Biochemist: Which surface of the target does this nanobody cover? The target is a cupin from Acidobacteriota.

Target sequence: MKDEQNTNKPEWLESLDAVIAAPEHHKVLLENERVRVLDTRITPGASTPVHTHRWSSVLYILGMSNFVRFDADGNVVFDSRTAQGLPPAGTILWSPPLPAHFVKNVGDGEIRVISVELKD

Starting nanobody: EVQLVESGGGLVQPGGSLRLSCAASGFTIRFDFLAWFRQAPGKEREGVSGIYVGDGSTYYADSVKGRFTISSDNAKNTVYLQMNSLRPEDTAVYYCARTEDYFVSLGAPSYFDYWGKGTLVTVSS

Here is the predicted structure of the unmutated complex.
């Protein structure tokens, strides 16, 4: 029995791309035909607009703070305060493409992540 | 092809134990979040337990804490759910699921991209 929710997400709307929908939170550091590198920042108390990340990416953590990820309807997808800890600076993670979501920084520090988005 | 194959389900009396296995093929589980969900007839699918295999972090629904233990064996590319002190309300089809997303919870099944076919656990006298 296949769960169709992940495979049936709407096509990626340009208007929801991270750099279009959330430009104050995503700066492009480098872009070519193969990669787009983002400097992602979310200051304490800030919430991003709803946006997507259409490509898989390698994340390099520069700083984490407690956060909540919501889907586009405002349902909680992940609350870091329920996890066993935050990834420390220097951690490298993989991220699949992310459908429409937003993030609120509920901690006291800045969230800062470098992501290398892989176009293909 | 990515596949998840559950095994170990069966009929057991209340208070008994079972160990479920989820054998993965087509990917290496080390950097993924693997989780068990269950669905009883007429009920919504609910998250039971999960493990981020890379750092060994484990998560449990409140209803199973202290009774169930999730673990992994990277050499066998397999995740296990040890279920002790089973109750009739644990009766369900148990599904193994995976996501590559580090920031996901058992409450967000739509973020899991691969699912097994399930294994039936019946807890009955």
């Amino acid at each position: 029995m296949k769960d169709e929710q992940n495979t049936n997400k709407p096509e990626w709307l340009e208007s929801l791309d991270a750099v279009i929908a959330a430009p104050e939170h995503h700066k492009v550091l480098l872009e070519n035909e193969r990669v787009r590198v983002l400097d992602t920042r979310i200051t304490p108390g800030a919430s991003t607009p709803v946006h997507t990340h259409r490509w898989s990416s390698v994340l390099y953590i520069l700083g984490m703070s407690n956060f909540v990820r919501f889907d586009a309807d405002g349902n909680v997808v992940f609350d870091s305060r329920t996890a066993q800890g935050l990834p420390p600076a220097g951690t490298i993670l993989w991220s699949p493409p992310l459908p429409a979501h937003f993030v609120k920084n509920v901690g006291d520090g800045e969230i800062r992540v470098i992501s290398v988005e892989l176009k293909d | 092809e990515v596949q998840l194959v559950e095994s170990g389900g069966g009929l057991v009396q209340p208070g008994g134990s079972l160990r479920l296995s989820c054998a993965a093929s087509g990917f290496t589980i080390r950097f993924d979040f693997l989780a068990w969900f269950r669905q009883a007839p007429g009920k919504e699918r609910e998250g039971v337990s999960g493990i981020y295999v890379g750092d060994g972090s484990t998560y449990y629904a409140d209803s199973v804490k202290g009774r169930f233990t999730i673990s992994s064996d990277n050499a066998k590319n397999t995740v296990y759910l040890q279920m002790n002190s089973l109750r009739p309300e644990d009766t369900a089809v148990y599904y193994c699921a995976r996501t590559e997303d580090y920031f996901v919870s058992l409450g967000a099944p739509s973020y899991f991209d691969y699912w097994g076919k399930g294994t039936l656990v019946t807890v009955s006298s």

Structural biologist: It covers a largely hydrophobic patch of strands and loops, including target F67, V77, F78, L93 and W94, with charged R69 among them. The binder's CDR3 makes most contacts, while CDR2 reaches target A83 and Q84. Numbering is sequential along each chain, without an antibody scheme. All structures and outcomes here are computed, not measured.

Biochemist: What does E100V+Y102F+P109E do?

Structural biologist: It gives a large predicted loss. Originally, binder E100 lies against target W94 and P96, binder Y102 meets target P87 and L93, and binder P109 has no consistent partner. The mutant cannot be placed reliably, so the cause stays open.

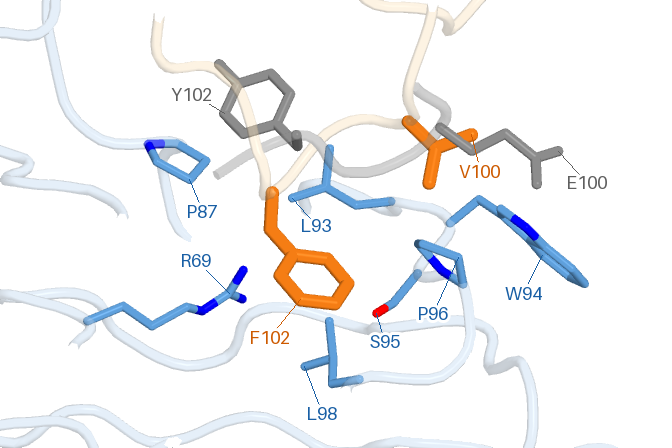
Y102F+E100V overlaid on the earlier pose near target L93, W94 and P96, with old side chains gray, new ones orange and target residues blue. Dashes in these pictures mark polar contacts in a single prediction; the text goes by what most predictions agree on, which may be fewer bonds.

Biochemist: And D101P+F103W+Y111L?

Structural biologist: That ranks worse. Proline removes binder D101's salt bridge to target R69, and the nanobody sits differently. Its W103 trades target F78 and P87 for L59 and M64, while position 111 moves from target V77 and P99 to P87 and L93. The new hydrophobic contacts apparently fail to compensate.

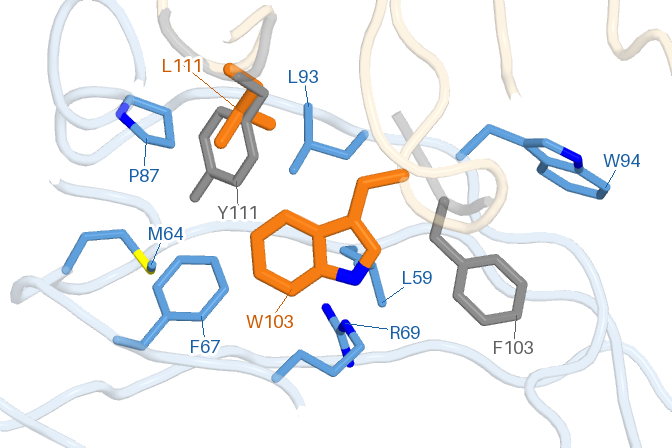
F103W+Y111L near target F67, P87 and L93, with the old binder overlaid on the new pose.

Biochemist: How about S57F+P109H+Y111W?

Structural biologist: It ranks far worse, with no dependable placement. Beforehand, binder S57 grazes target Q84 and binder Y111 rests on target V77 and P99. Larger rings may fit poorly, or losing the proline may loosen CDR3.

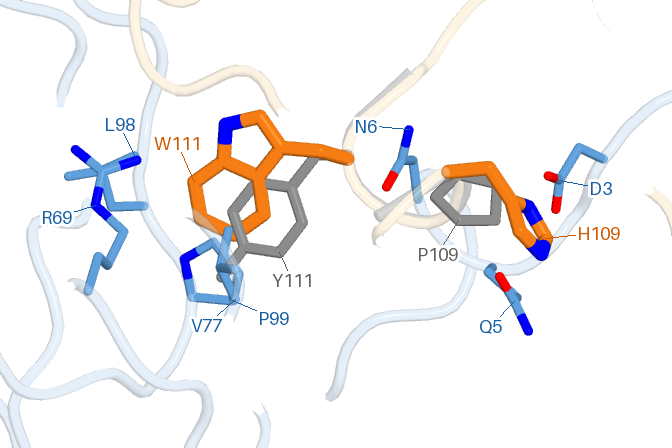
Y111W+P109H overlaid on the earlier pose near target V77 and P99.

Biochemist: What happens with D32N+V53T+G56D?

Structural biologist: A large predicted gain makes this the working design. Position 32 in CDR1 and positions 53 and 56 in CDR2 lack consistent target contacts before and after, so contacts don't explain it. An effect on loop shape is possible.

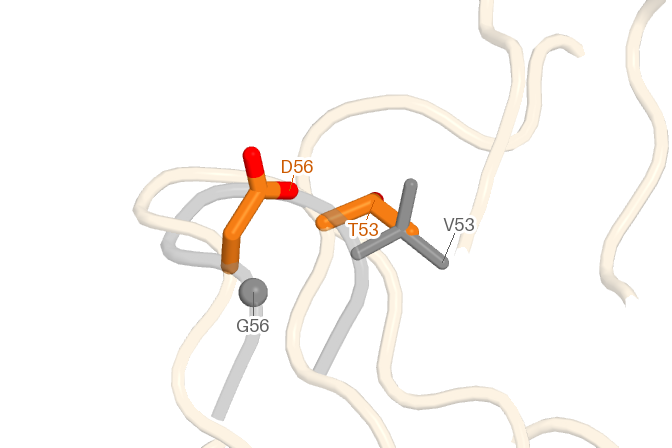
G56D+V53T, with no target residue near enough to draw.

Biochemist: On that background, what about D55L+T99S?

Structural biologist: It ranks worse and is set aside. Binder position 55, previously without a partner, only brushes target T91 and L93, and position 99 stays unengaged. Binder Y111 also loses target P99, which may outweigh the leucine's marginal contacts.

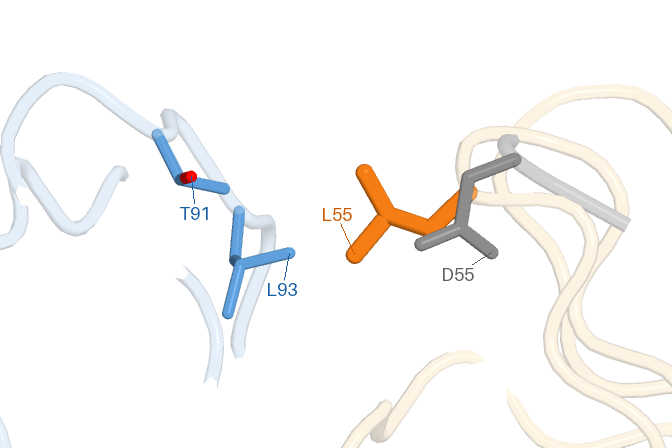
D55L beside target T91 and L93.

Biochemist: And D101S+Y102F+A108D?

Structural biologist: The predicted loss is large, and the geometry uncertain. Serine cannot replace binder D101's charge opposite target R69, and binder Y102 loses its hydroxyl near target P87 and L93. A108D puts a charge where a methyl group meets hydrophobic target V77. Any of these could contribute.

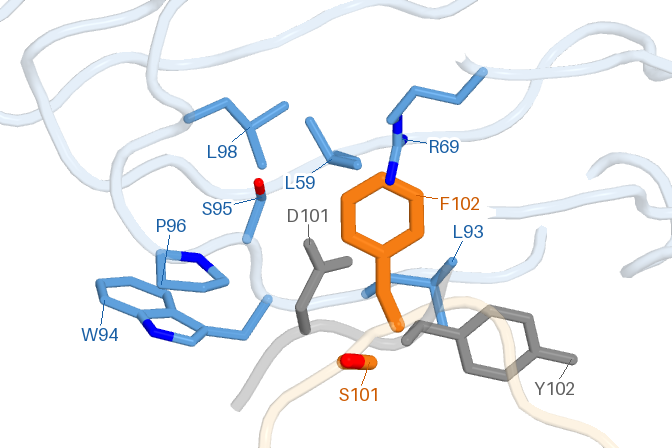
Y102F+D101S near target R69, L93 and P96.

Biochemist: How does Y52N+D55L+G107S fare?

Structural biologist: It ranks better and becomes the working design. Binder L55 now nestles against target F78 and P87, suitable nonpolar partners for leucine. Position 52 gives up a faint contact with target L93, and binder S107 skims target V76. Binder S57 gains a hydrogen bond to target Q84's backbone and binder Y59 reaches target T82, although CDR3 loses contacts with target P87 and V77. D55L also appears in a losing mutant, so its value may depend on its neighbours.

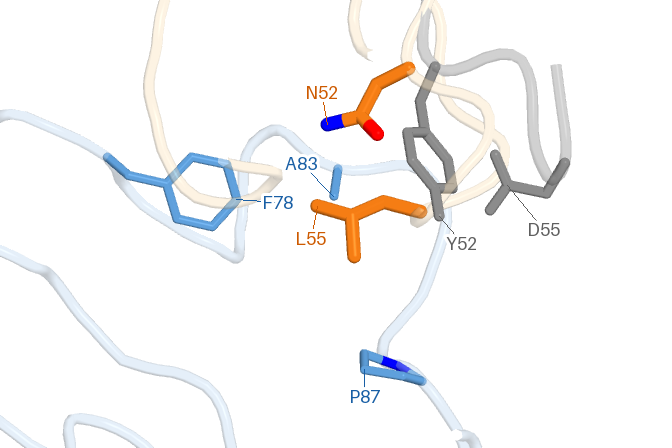
D55L+Y52N near target F78, A83 and P87, with the old binder overlaid on the new pose.

Biochemist: What about T99S+Y102W?

Structural biologist: That brings a predicted gain, and both mutations join the working design. Binder Y102 contacts target L93, whereas the broader tryptophan spans T91 and L93. Binder A108 also regains target V77. Position 99 still has no regular partner, making the larger ring a plausible explanation, though it isn't isolated.

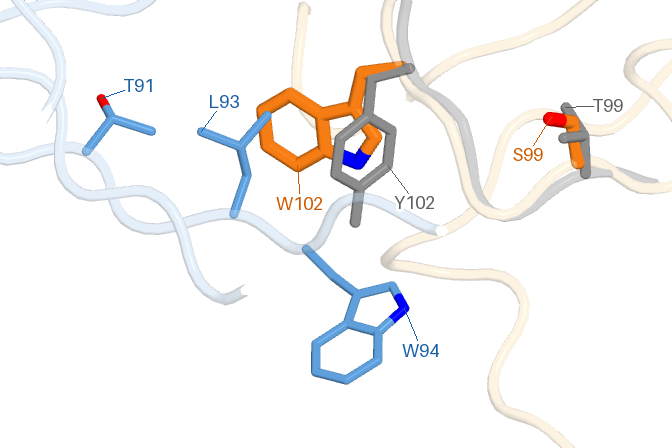
Y102W+T99S with target T91, L93 and W94.

Biochemist: And S57D+E100Y+F103M?

Structural biologist: This mutant ranks far worse and has no trustworthy pose. In the working design, binder S57 hydrogen-bonds to target Q84's backbone, binder E100 meets target W94 and P96, and binder F103 sits among target F67, F78, L93 and, once again, P87. Disturbing all three sites may be too much.

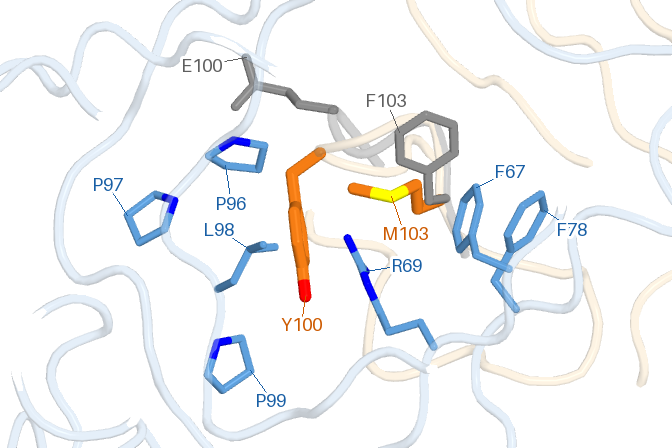
F103M+E100Y near target F67, F78 and P96.

Biochemist: What comes of D56S+F112R+Y114Q?

Structural biologist: A large predicted loss, with the new contacts unresolved. Beforehand, binder D56 only grazes target Q84, while binder Y114 lies against target M1 and K2. Binder F112 has no persistent target contact, but might support CDR3 in a way arginine cannot.

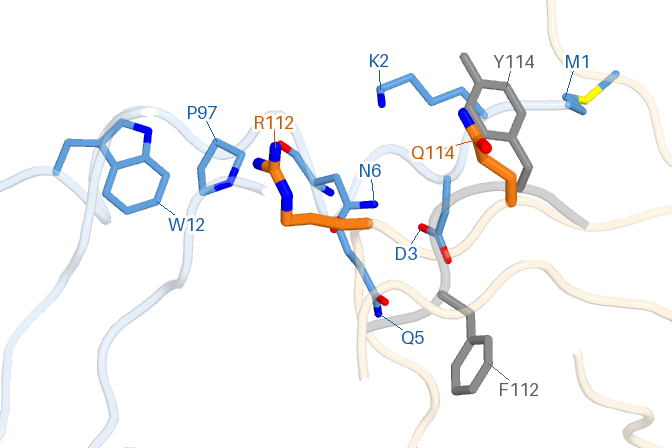
F112R+Y114Q overlaid on the earlier pose near target M1 and K2.

Biochemist: How about Y59V+W102L+D113L?

Structural biologist: It ranks far worse. Valine at 59 loses target T82 and A83, and leucine at 102 only skims target F78 and L93. Binder D113's salt bridge to target K2 gives way to faint contacts with M1 and Q5, and binder S57 loses its hydrogen bond. Both aromatic reach and charge pairing may matter.

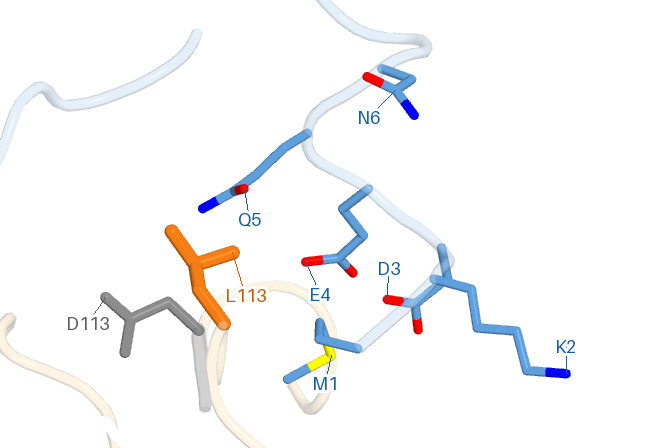
D113L beside target M1, K2 and Q5.

Biochemist: And D101Q+F103E+S107L?

Structural biologist: The result is a large predicted loss, without a reliable placement. D101Q neutralizes the partner of target R69, and F103E puts a charge where the hydrophobic cluster holds a ring, which is probably costly. S107L replaces a residue that hydrogen-bonds to target V76's backbone.

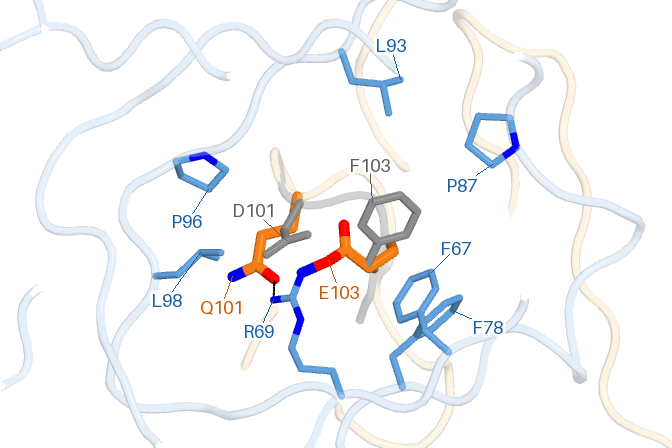
F103E+D101Q near target F67, R69 and F78.

Biochemist: What does D101E+W102M+D113G do?

Structural biologist: It ranks far worse. Binder E101 keeps the salt bridge to target R69 and adds contact with L98. However, methionine at 102 makes only glancing contacts in place of tryptophan's hold on target T91 and L93, and glycine at 113 loses target K2. Preserving the R69 bridge appears insufficient.

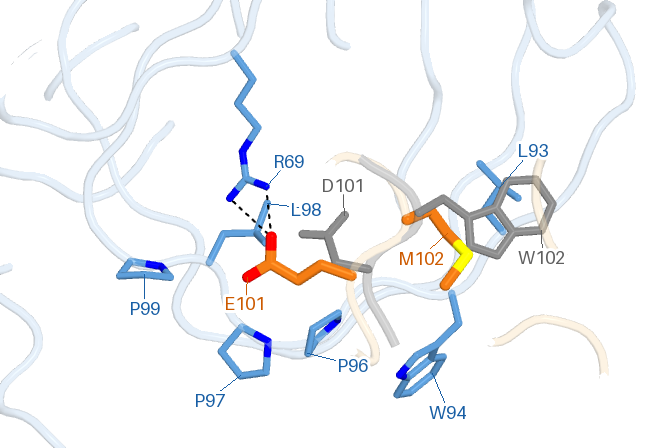
D101E+W102M near target R69, L93 and L98.

Biochemist: What about Y59L+F112G?

Structural biologist: That gives a large predicted loss and an uncertain pose. Leucine replaces the binder ring that meets target T82 and A83, while glycine may make CDR3 too flexible. Both mutants replacing binder F112 fare badly, suggesting a structural role without isolating it.

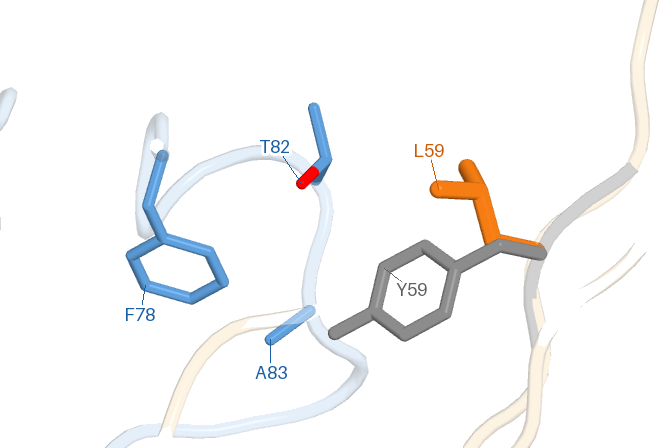
Y59L overlaid on the earlier pose near target F78, T82 and A83.

Biochemist: And E100W+D113E+Y114D?

Structural biologist: It ranks far worse. Tryptophan at 100 keeps target W94 but loses P96. Binder E113 retains its charge yet loses the bridge to target K2, merely brushing P96, and binder D114 gives up tyrosine's contacts with target M1 and K2. The target's N-terminus seems to need fit as well as charge.

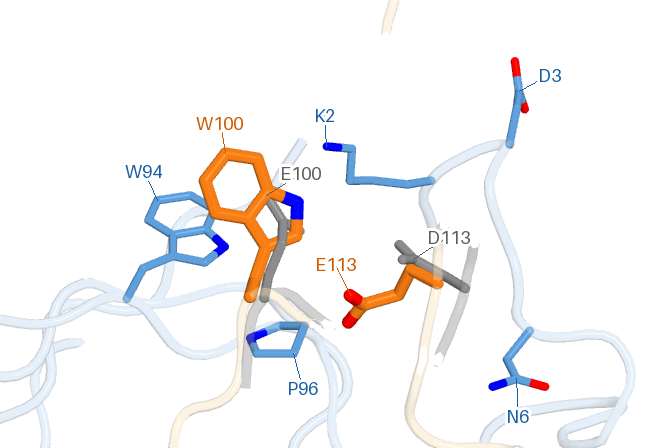
E100W+D113E near target K2, W94 and P96.

Biochemist: How does L55Q+V104F+D113E fare?

Structural biologist: The predicted loss is large, and no clear pose emerges. Glutamine makes the binder's contact with target P87 polar, phenylalanine may crowd target V77 where valine fits, and glutamate lengthens the partner of target K2. Their effects cannot be separated.

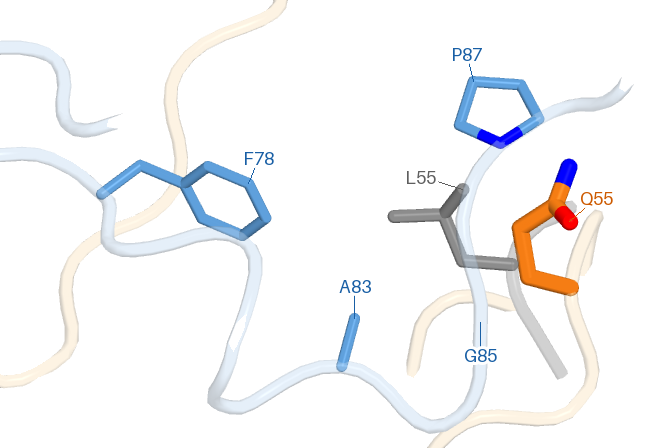
L55Q overlaid on the earlier pose near target F78 and P87.

Biochemist: What about Y59T+E100I+V104L?

Structural biologist: It ranks far worse, with its placement unresolved. The original residues meet target T82 and A83, W94 and P96, and V77, respectively. Threonine may be too short, and the different branching of isoleucine and leucine may fit poorly.

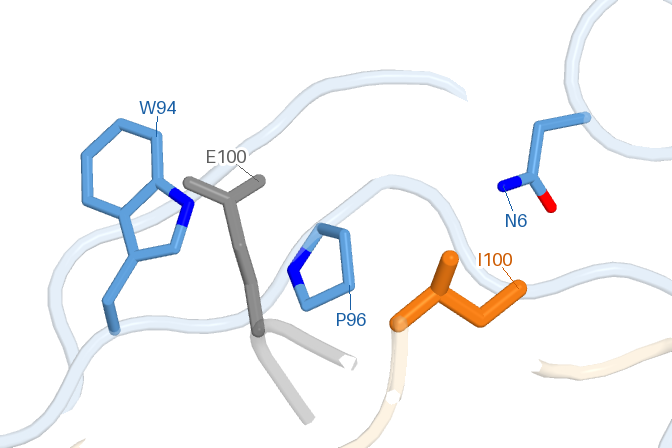
E100I overlaid on the earlier pose near target W94 and P96.

Biochemist: And D56N+E100I+F103M?

Structural biologist: That is a large predicted loss. Binder position 56 still grazes target Q84, but isoleucine at 100 loses target W94. Methionine at 103 keeps target F67, F78 and the backbone hydrogen bond to R69 while losing P87 and L93, suggesting that it fills the cluster less well than a ring. Binder W102 also slips off target T91.

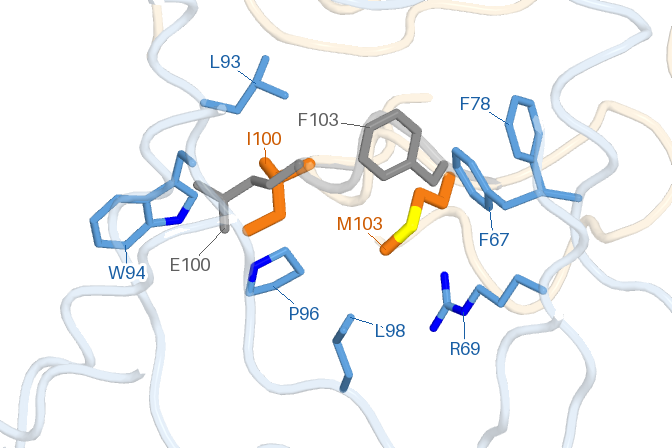
F103M+E100I near target F67, F78, L93 and W94.

Biochemist: Which design ranks best overall?

Structural biologist: The one carrying D32N+Y52N+V53T+D55L+G56D+T99S+Y102W+G107S. It ranks far better than the start, and its interface is confidently predicted.

Final sequence: EVQLVESGGGLVQPGGSLRLSCAASGFTIRFNFLAWFRQAPGKEREGVSGINTGLDSTYYADSVKGRFTISSDNAKNTVYLQMNSLRPEDTAVYYCARSEDWFVSLSAPSYFDYWGKGTLVTVSS

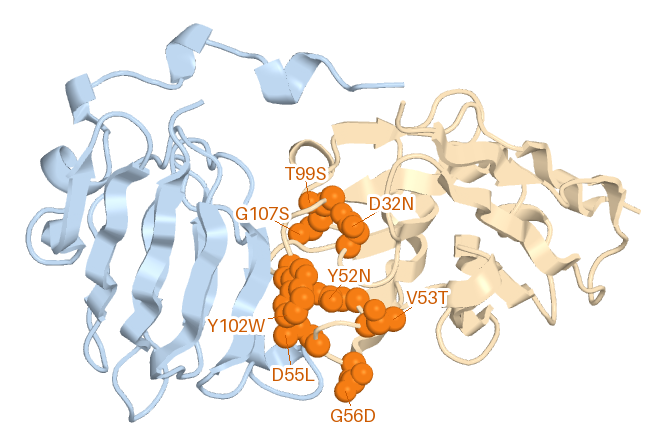
The final complex, with the target pale blue, the binder pale orange and side chains that differ from the start as orange spheres.

Biochemist: So what does this target want from a binder?

Structural biologist: The predictions favor an aromatic CDR3 core, with phenylalanine at 103 among target F67, F78, P87 and L93, and tryptophan at 102 across target T91 and L93. Aspartates at 101 and 113 pair with target R69 and K2, while binder E100 lies against target W94 and P96. Compact binder residues V104, S105, S107 and A108 follow target V76 and V77, the serines supplying hydrogen bonds, and tyrosines at 111 and 114 cover target P99 and the N-terminus.

In CDR2, they favor leucine at 55 against target P87, serine at 57 bonding to target Q84's backbone, and tyrosine at 59 over target T82 and A83. D32N+V53T+G56D is favored too, despite little direct contact.

Because the mutations come in groups, individual preferences remain inferences. Still, the predictions argue against shrinking the aromatics, including binder F112, putting charge on hydrophobic contacts, removing the salt bridges, or assuming that a bulkier side chain will fit better.